# Side Chains at the Interface: A Minibinder for a Phosphopantetheine-Binding Protein

The target is a phosphopantetheine-binding protein from Gammaproteobacteria, possibly one domain of a larger chain.

Target sequence: MISKEKLLEIWKDALQENEVDLDKTLFDQGMDSIKVIDISEAIFKLTGIRLEWENFNITSSFNETYELLSSKFASA

Its binding site combines helix residues (Phe27, Ser33, Ile34, Ile37, Asp38, Glu41 and Trp53) with loop residues (Asp32, Arg50, Glu52, Ile58 and Thr59), mixing hydrophobic surface with mostly negative charge.

Starting binder: SNNKTIEEIIRELIYDLEGIRDWDKEQVEKFEKQLKEEKDLTEEEIERKKYKIKNLKKAIKGMEKIIKILQ

Predicted complex (target, then binder):
Amino acid sequence: MISKEKLLEIWKDALQENEVDLDKTLFDQGMDSIKVIDISEAIFKLTGIRLEWENFNITSSFNETYELLSSKFASA
Amino acid sequence: SNNKTIEEIIRELIYDLEGIRDWDKEQVEKFEKQLKEEKDLTEEEIERKKYKIKNLKKAIKGMEKIIKILQ
Repeated sequence: MISKEKLLEIWKDALQENEVDLDKTLFDQGMDSIKVIDISEAIFKLTGIRLEWENFNITSSFNETYELLSSKFASA
Repeated sequence: SNNKTIEEIIRELIYDLEGIRDWDKEQVEKFEKQLKEEKDLTEEEIERKKYKIKNLKKAIKGMEKIIKILQ
């Protein structure tokens, strides 16, 4: 099971913001591809799941990512 | 204005994606130069740069695919 709170901390750290729009893309929130990679690395450290570009990229949102990670935990 | 056409929305998205793609290409060049020229990089620093290069190249290819679909 993945903690939504811990995943949100990863987003907040990457955005340098205390408030995160859970449905905006990373691009719309001002992220660059280095930050997207940093988020992907942090998610791997948290969960052991390495997200592929098709599923996690600069057009991804927090909610999309949380749902994807939750589905992977449910099937494992 | 507040009444953008679908075509205007798509053109703006293409423009933004082209900017991101170009920035990513610049970062790849920067990291590749650093790997060639920097002395005293640790094994960890080298692996992090290689990982960033690999993923930036994937991002560039992904954005090029999206741009092509939108055009």

This 71-residue minibinder meets the site with two helices. All structures and binding effects here come from evaluating computer-built complexes, and none is measured. Each step changes the best design so far and is compared with it. Below, target residues are labelled as such, and all others are the binder's.

## Step 1: Tyr51Trp and Leu56Phe

Problem: On helix 2, Tyr51 touches target Ile37 and hydrogen-bonds to target Arg50, while Leu56 meets target Ile34 and Ile37. What do larger aromatics do here?

Solution: The variant underperforms in silico and is dropped. It has no reliable docked position; crowding or the missing tyrosine hydroxyl may be responsible.

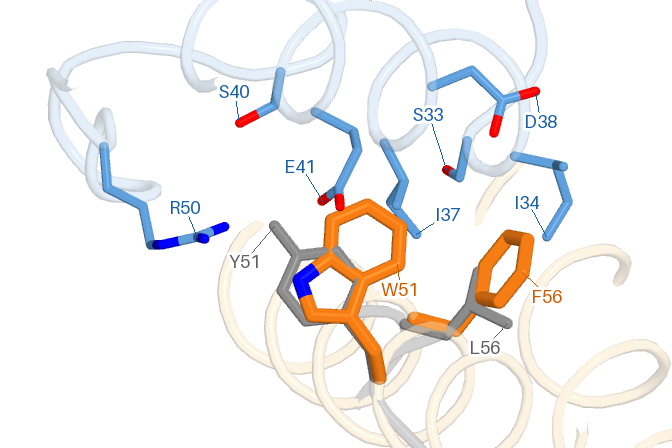
Tyr51Trp and Leu56Phe overlaid on the earlier pose near target Ile34, Ile37 and Arg50, with old side chains gray, new ones orange and target residues blue. Throughout, dashed lines are the polar contacts of just the one model drawn; the text counts only contacts that most of the models share.

## Step 2: Asp16Met and Leu17Tyr

Problem: On helix 1, Asp16 lies against target Phe27, and Leu17 has no lasting target contact. How do methionine and tyrosine compare?

Solution: The pair is predicted to strengthen binding greatly and is kept. Met16 stays on target Phe27, and Tyr17 reaches target Thr59. Methionine probably suits an aromatic ring better than a carboxylate does, though either substitution could drive the gain.

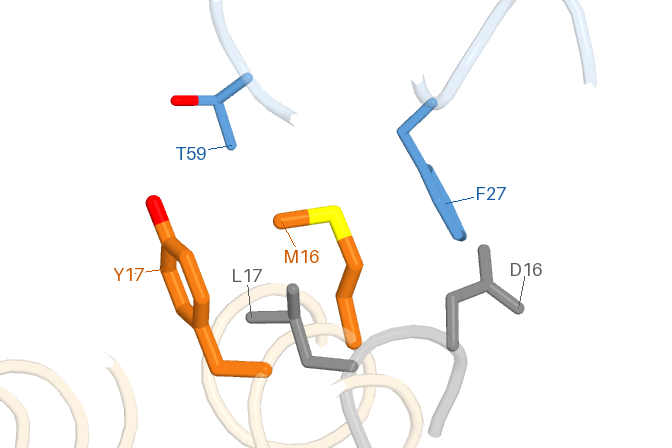
Asp16Met and Leu17Tyr with target Phe27 and Thr59.

## Step 3: Asp24Thr and Asn55Tyr

Problem: Asp24 on helix 1 hydrogen-bonds to target Ser33, and Asn55 on helix 2 touches target Ile37. Do threonine and tyrosine suit these spots?

Solution: Affinity is expected to fall sharply, so neither stays. No convincing complex emerges. Threonine may miss the hydrogen bond, or tyrosine may be too bulky.

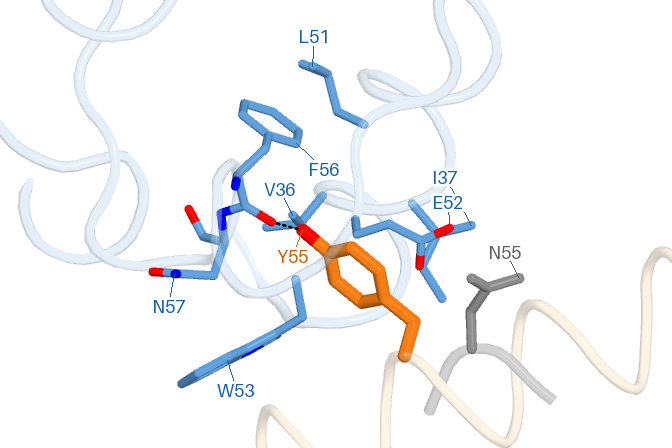
Asn55Tyr near target Ile37, Glu52 and Trp53.

## Step 4: Tyr17Gln and Ala59Arg

Problem: Tyr17 rests on target Thr59, and Ala59 on helix 2 meets target Trp53. What happens with flexible polar replacements?

Solution: They underperform badly in silico and are discarded. The binder's placement is uncertain, perhaps because the tyrosine ring is gone or arginine overfills alanine's space.

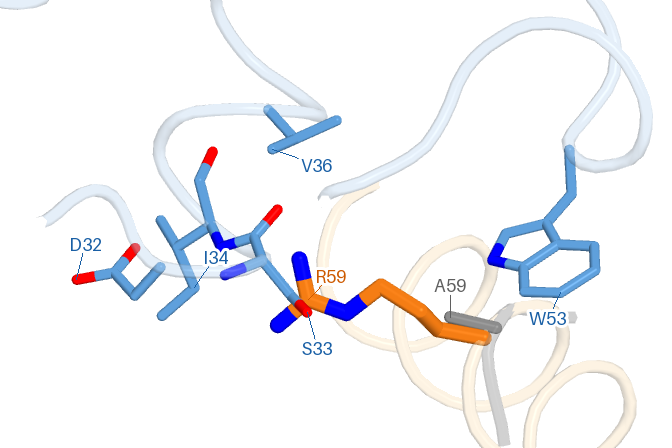
Ala59Arg overlaid on the earlier pose near target Ser33 and Trp53.

## Step 5: Phe31Tyr and Leu56Phe

Problem: Phe31 on helix 1 contacts target Ile34, and Leu56 contacts target Ile37. How do an added hydroxyl and ring fare?

Solution: Predicted binding weakens greatly, and both are rejected. As in step 1, a variant carrying Phe56 finds no dependable fit, which suggests crowding, although that substitution is not tested alone.

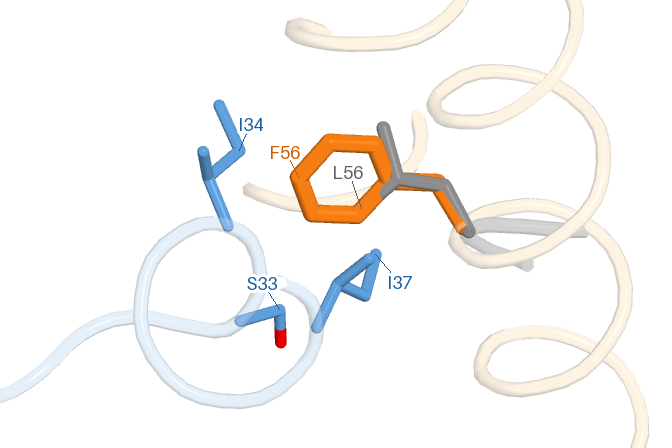
Leu56Phe overlaid on the earlier pose near target Ser33, Ile34 and Ile37.

## Step 6: Tyr17Glu and Gln27Arg

Problem: Tyr17 touches target Thr59, and Gln27 on helix 1 touches target Ile34. What does charging both positions do?

Solution: It is expected to reduce affinity steeply, and the variant is dropped. The binder shifts, making salt bridges from Arg27 to target Asp32 and Lys65 to target Glu54. However, Glu17 only grazes the target, and Trp23 and Phe31 leave target Ile34. The charge pairs apparently cannot repay the lost packing.

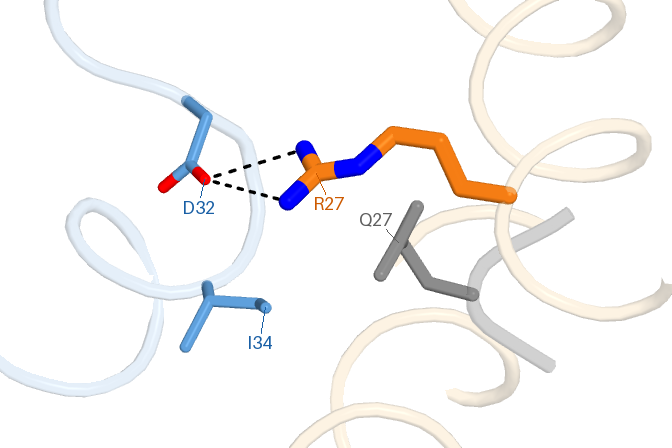
Gln27Arg with target Asp32 and Ile34.

## Step 7: Tyr17Gln and Leu56Glu

Problem: Tyr17 sits against target Thr59, and Leu56 against target Ile37. Can an amide and an acid fill these roles?

Solution: The variant underperforms heavily in silico and is set aside. No trustworthy arrangement results; burying glutamate against isoleucine is plausibly costly, as is losing the tyrosine ring.

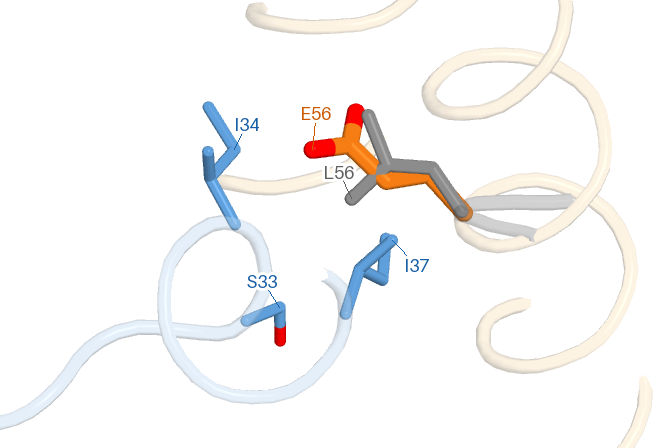
Leu56Glu overlaid on the earlier pose near target Ile34 and Ile37.

## Step 8: Ile20Phe and Lys58Arg

Problem: Ile20 on helix 1 contacts target Phe27 and Ile58, while Lys58 on helix 2 forms a salt bridge with target Glu52. What about larger residues of similar chemistry?

Solution: They are predicted to weaken binding and are not retained. Both keep the same partners, so the contacts do not explain the loss.

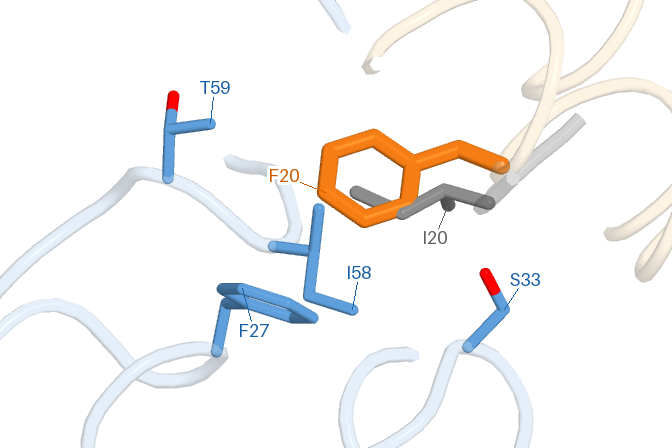
Ile20Phe with target Phe27 and Ile58.

## Step 9: Asp24His and Met63Ser

Problem: Asp24 hydrogen-bonds to target Ser33, and Met63 on helix 2 leans on target Trp53. How do histidine and serine perform?

Solution: Expected affinity drops a long way, and neither is adopted. The complex is poorly defined. Histidine may disrupt the hydrogen bond, and serine may be too short to cover the tryptophan.

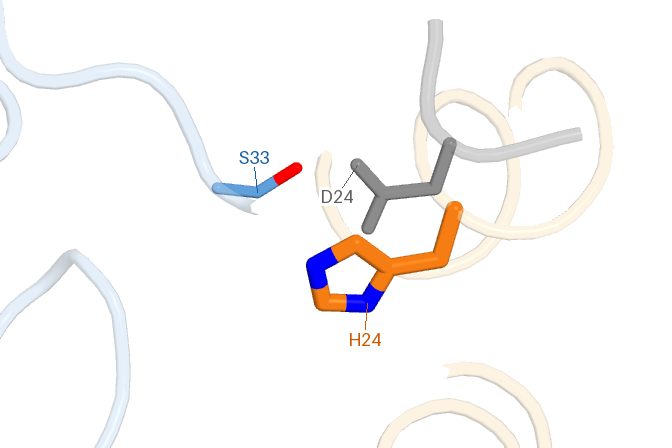
Asp24His beside target Ser33.

## Step 10: Gln27Ile and Ile66Met

Problem: Gln27 meets target Ile34, while Ile66 on helix 2 just brushes target Trp53. What do isoleucine and methionine offer?

Solution: This pair underperforms by a wide margin in silico and is dropped. Neither holds a target contact. Despite gains elsewhere, Trp23 leaves target Ile34, and Tyr51 loses target Ile37 and Arg50, which probably matters more.

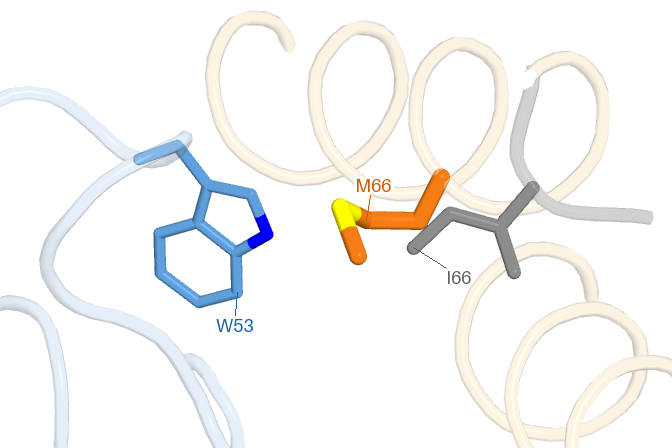
Ile66Met with target Trp53.

## Step 11: Asp24Leu and Ile66Gly

Problem: Asp24 hydrogen-bonds to target Ser33, and Ile66 skims target Trp53. What follows from making one hydrophobic and removing the other's side chain?

Solution: Binding is predicted to weaken severely, so both are rejected. Docking is unreliable; leucine cannot supply that hydrogen bond, and glycine may loosen helix 2.

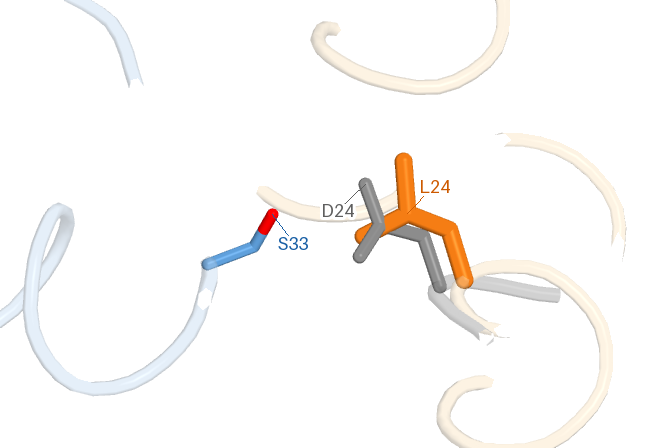
Asp24Leu overlaid on the earlier pose beside target Ser33.

## Step 12: Ile20Ala and Tyr51Lys

Problem: Ile20 spans target Phe27 and Ile58, while Tyr51 engages target Ile37 and Arg50. How does the interface take alanine and lysine?

Solution: The substitutions are expected to reduce affinity greatly and are discarded. No clear binding mode appears. Alanine probably leaves a gap, and lysine may repel target Arg50.

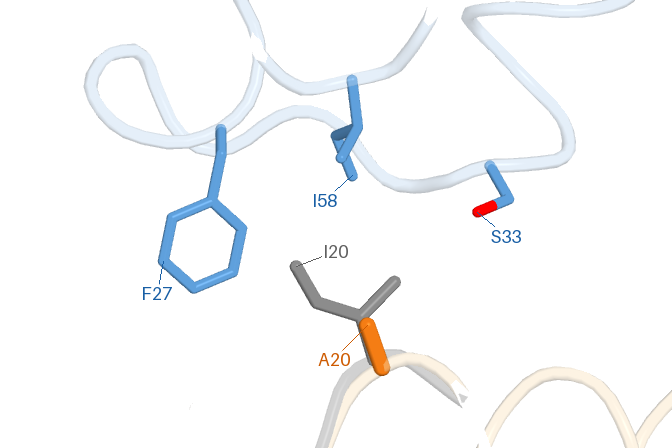
Ile20Ala overlaid on the earlier pose near target Phe27 and Ile58.

## Step 13: Lys52Val and Ile66Leu

Problem: Lys52 on helix 2 only grazes target Ile34, Ile37 and Asp38, as Ile66 does target Trp53. What do valine and leucine change?

Solution: The variant outperforms in silico and becomes the best design so far. Val52 settles against target Ile34 and Ile37, and Leu66 against target Trp53. Trp23 adds target Ser33, and Arg48 forms a salt bridge with target Asp38. Closer hydrophobic packing probably helps, though the credit cannot be divided.

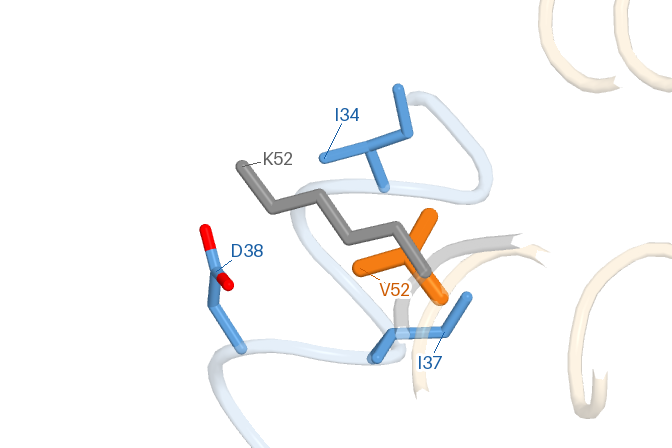
Lys52Val with target Ile34, Ile37 and Asp38.

## Step 14: Arg48Val and Lys58Leu

Problem: On helix 2, Arg48 and Lys58 form salt bridges with target Asp38 and Glu52, respectively. How do hydrophobic replacements compare?

Solution: They are predicted to weaken binding and are left out. Val48 has no stable partner, and Leu58 scarcely reaches target Trp53. The missing salt bridges are a likely cause, alongside lost packing by Trp23 and Val52.

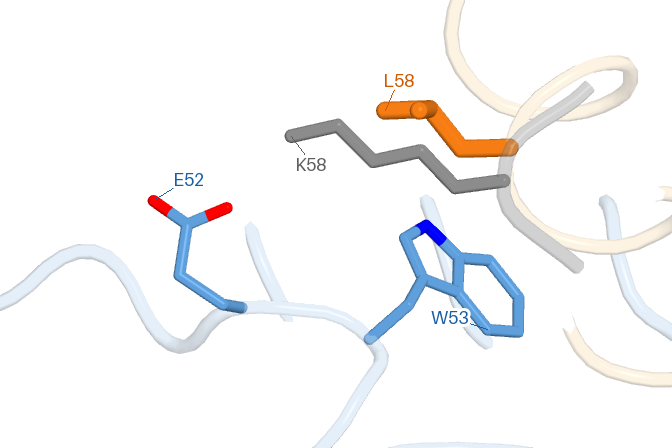
Lys58Leu with target Glu52 and Trp53.

## Step 15: Gln27Arg and Leu66Ile

Problem: Gln27 lies on target Ile34, and Leu66 on target Trp53. What comes of pairing arginine with a return to isoleucine?

Solution: The combination is expected to enhance affinity and is carried forward. Both positions keep their partners, while Tyr17 firms up against target Thr59 and Ala59 against target Trp53. Arginine may suit the acidic surroundings, and its presence here hints that Tyr17Glu is the liability in step 6.

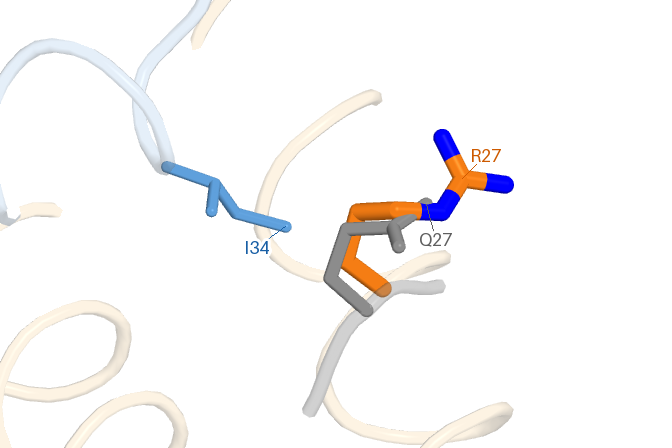
Gln27Arg beside target Ile34.

## Step 16: Lys49Ile and Asn55Gly

Problem: Lys49 on helix 2 has no regular target partner, while Asn55 contacts target Ile37. What do isoleucine and glycine bring?

Solution: They underperform greatly in silico and are dropped. Ile49 stays unengaged, and Gly55 hardly meets target Ile37. Arg27 gains a salt bridge to target Asp32, but Trp23 and Ala59 lose packing. Glycine may cost both contact surface and helix stability.

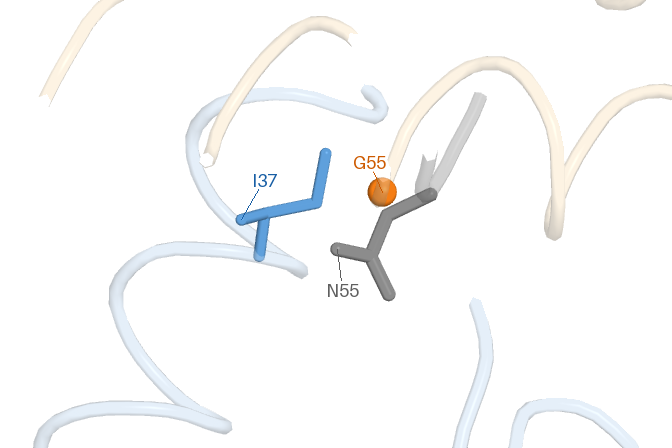
Asn55Gly beside target Ile37.

## Step 17: Val52Met and Ala59Ile

Problem: Val52 now touches target Ile34, and Ala59 touches target Trp53. What does extra hydrophobic bulk do?

Solution: Predicted binding weakens, so neither substitution stays. Both new residues reach target Ile37, but positions 59 and 63 lose target Trp53, and Tyr17 loses target Thr59. The bulk may nudge the binder off those contacts.

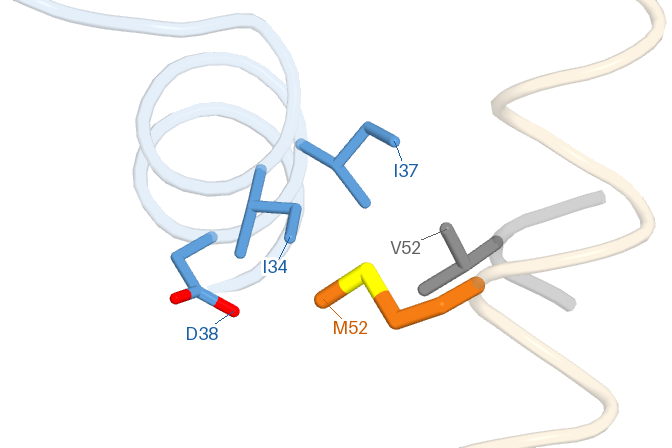
Val52Met with target Ile34, Ile37 and Asp38.

## Step 18: Trp23Lys and Met63Tyr

Problem: Trp23 on helix 1 covers target Asp32, Ser33 and Ile34, while Met63 meets target Trp53. What if one position gives up an aromatic and the other acquires one?

Solution: The exchange is expected to reduce affinity sharply and is rejected. Tyr63 contacts target Trp53 and Ile58, but Lys23 holds no contact, and Ala59 leaves target Trp53. Losing Trp23's broad face is a plausible cause.

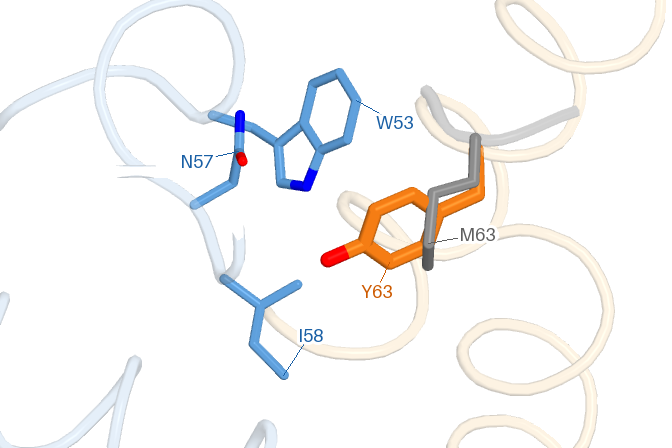
Met63Tyr with target Trp53, Asn57 and Ile58.

## Step 19: Ile20Ala and Val52Arg

Problem: Ile20 rests against target Phe27 and Ile58, and Val52 against target Ile34. How do shrinking one and charging the other play out?

Solution: The variant underperforms substantially in silico and is not kept. Arg52 retains target Ile34 and adds a salt bridge to target Asp38, but Ala20 loses target Phe27 and only brushes target Ile58. That lost packing probably outweighs the new bridge.

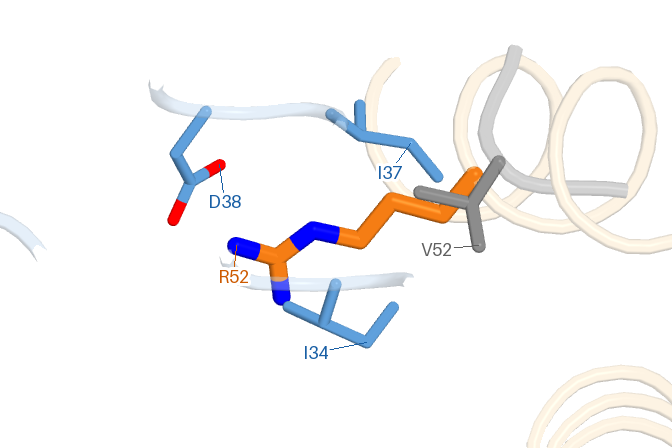
Val52Arg with target Ile34, Ile37 and Asp38.

## The best design: Asp16Met, Leu17Tyr, Gln27Arg and Lys52Val

The design from step 15 ranks highest. It far outperforms the start in silico, and its interface is modelled with confidence.

Final sequence: SNNKTIEEIIRELIYMYEGIRDWDKERVEKFEKQLKEEKDLTEEEIERKKYVIKNLKKAIKGMEKIIKILQ

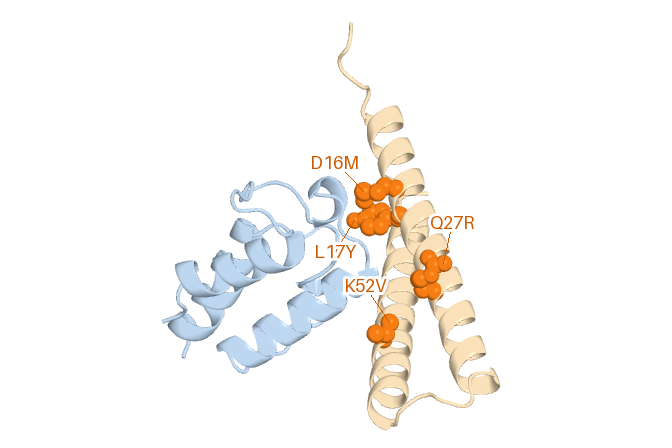
The final complex, with the target pale blue, the binder pale orange and side chains that differ from the start as orange spheres.

## What this target wants from a binder

Because substitutions come in pairs, preferences at single positions are inferences. On helix 1, the predictions favor nonpolar Met16 and Ile20 against target Phe27, with Ile20 also reaching target Ile58 and aromatic Tyr17 on target Thr59. Trp23, Arg27 and Phe31 supply large side chains around target Ile34, while Asp24 hydrogen-bonds to target Ser33.

On helix 2, they favor compact Val52 on target Ile34, and Tyr51, Asn55 and Leu56 around target Ile37, with Tyr51 also hydrogen-bonding to target Glu41 and Arg50. Small Ala59 and hydrophobic Met63 and Ile66 line target Trp53. Positively charged Arg48 and Lys58 pair with target Asp38 and Glu52.

The predictions disfavor variants that shrink Ile20, remove the rings of Tyr17 or Trp23, replace Asp24 or Tyr51, enlarge Leu56 or Ala59, or put glycine in helix 2. They favor salt bridges that accompany hydrophobic packing over those gained at its expense.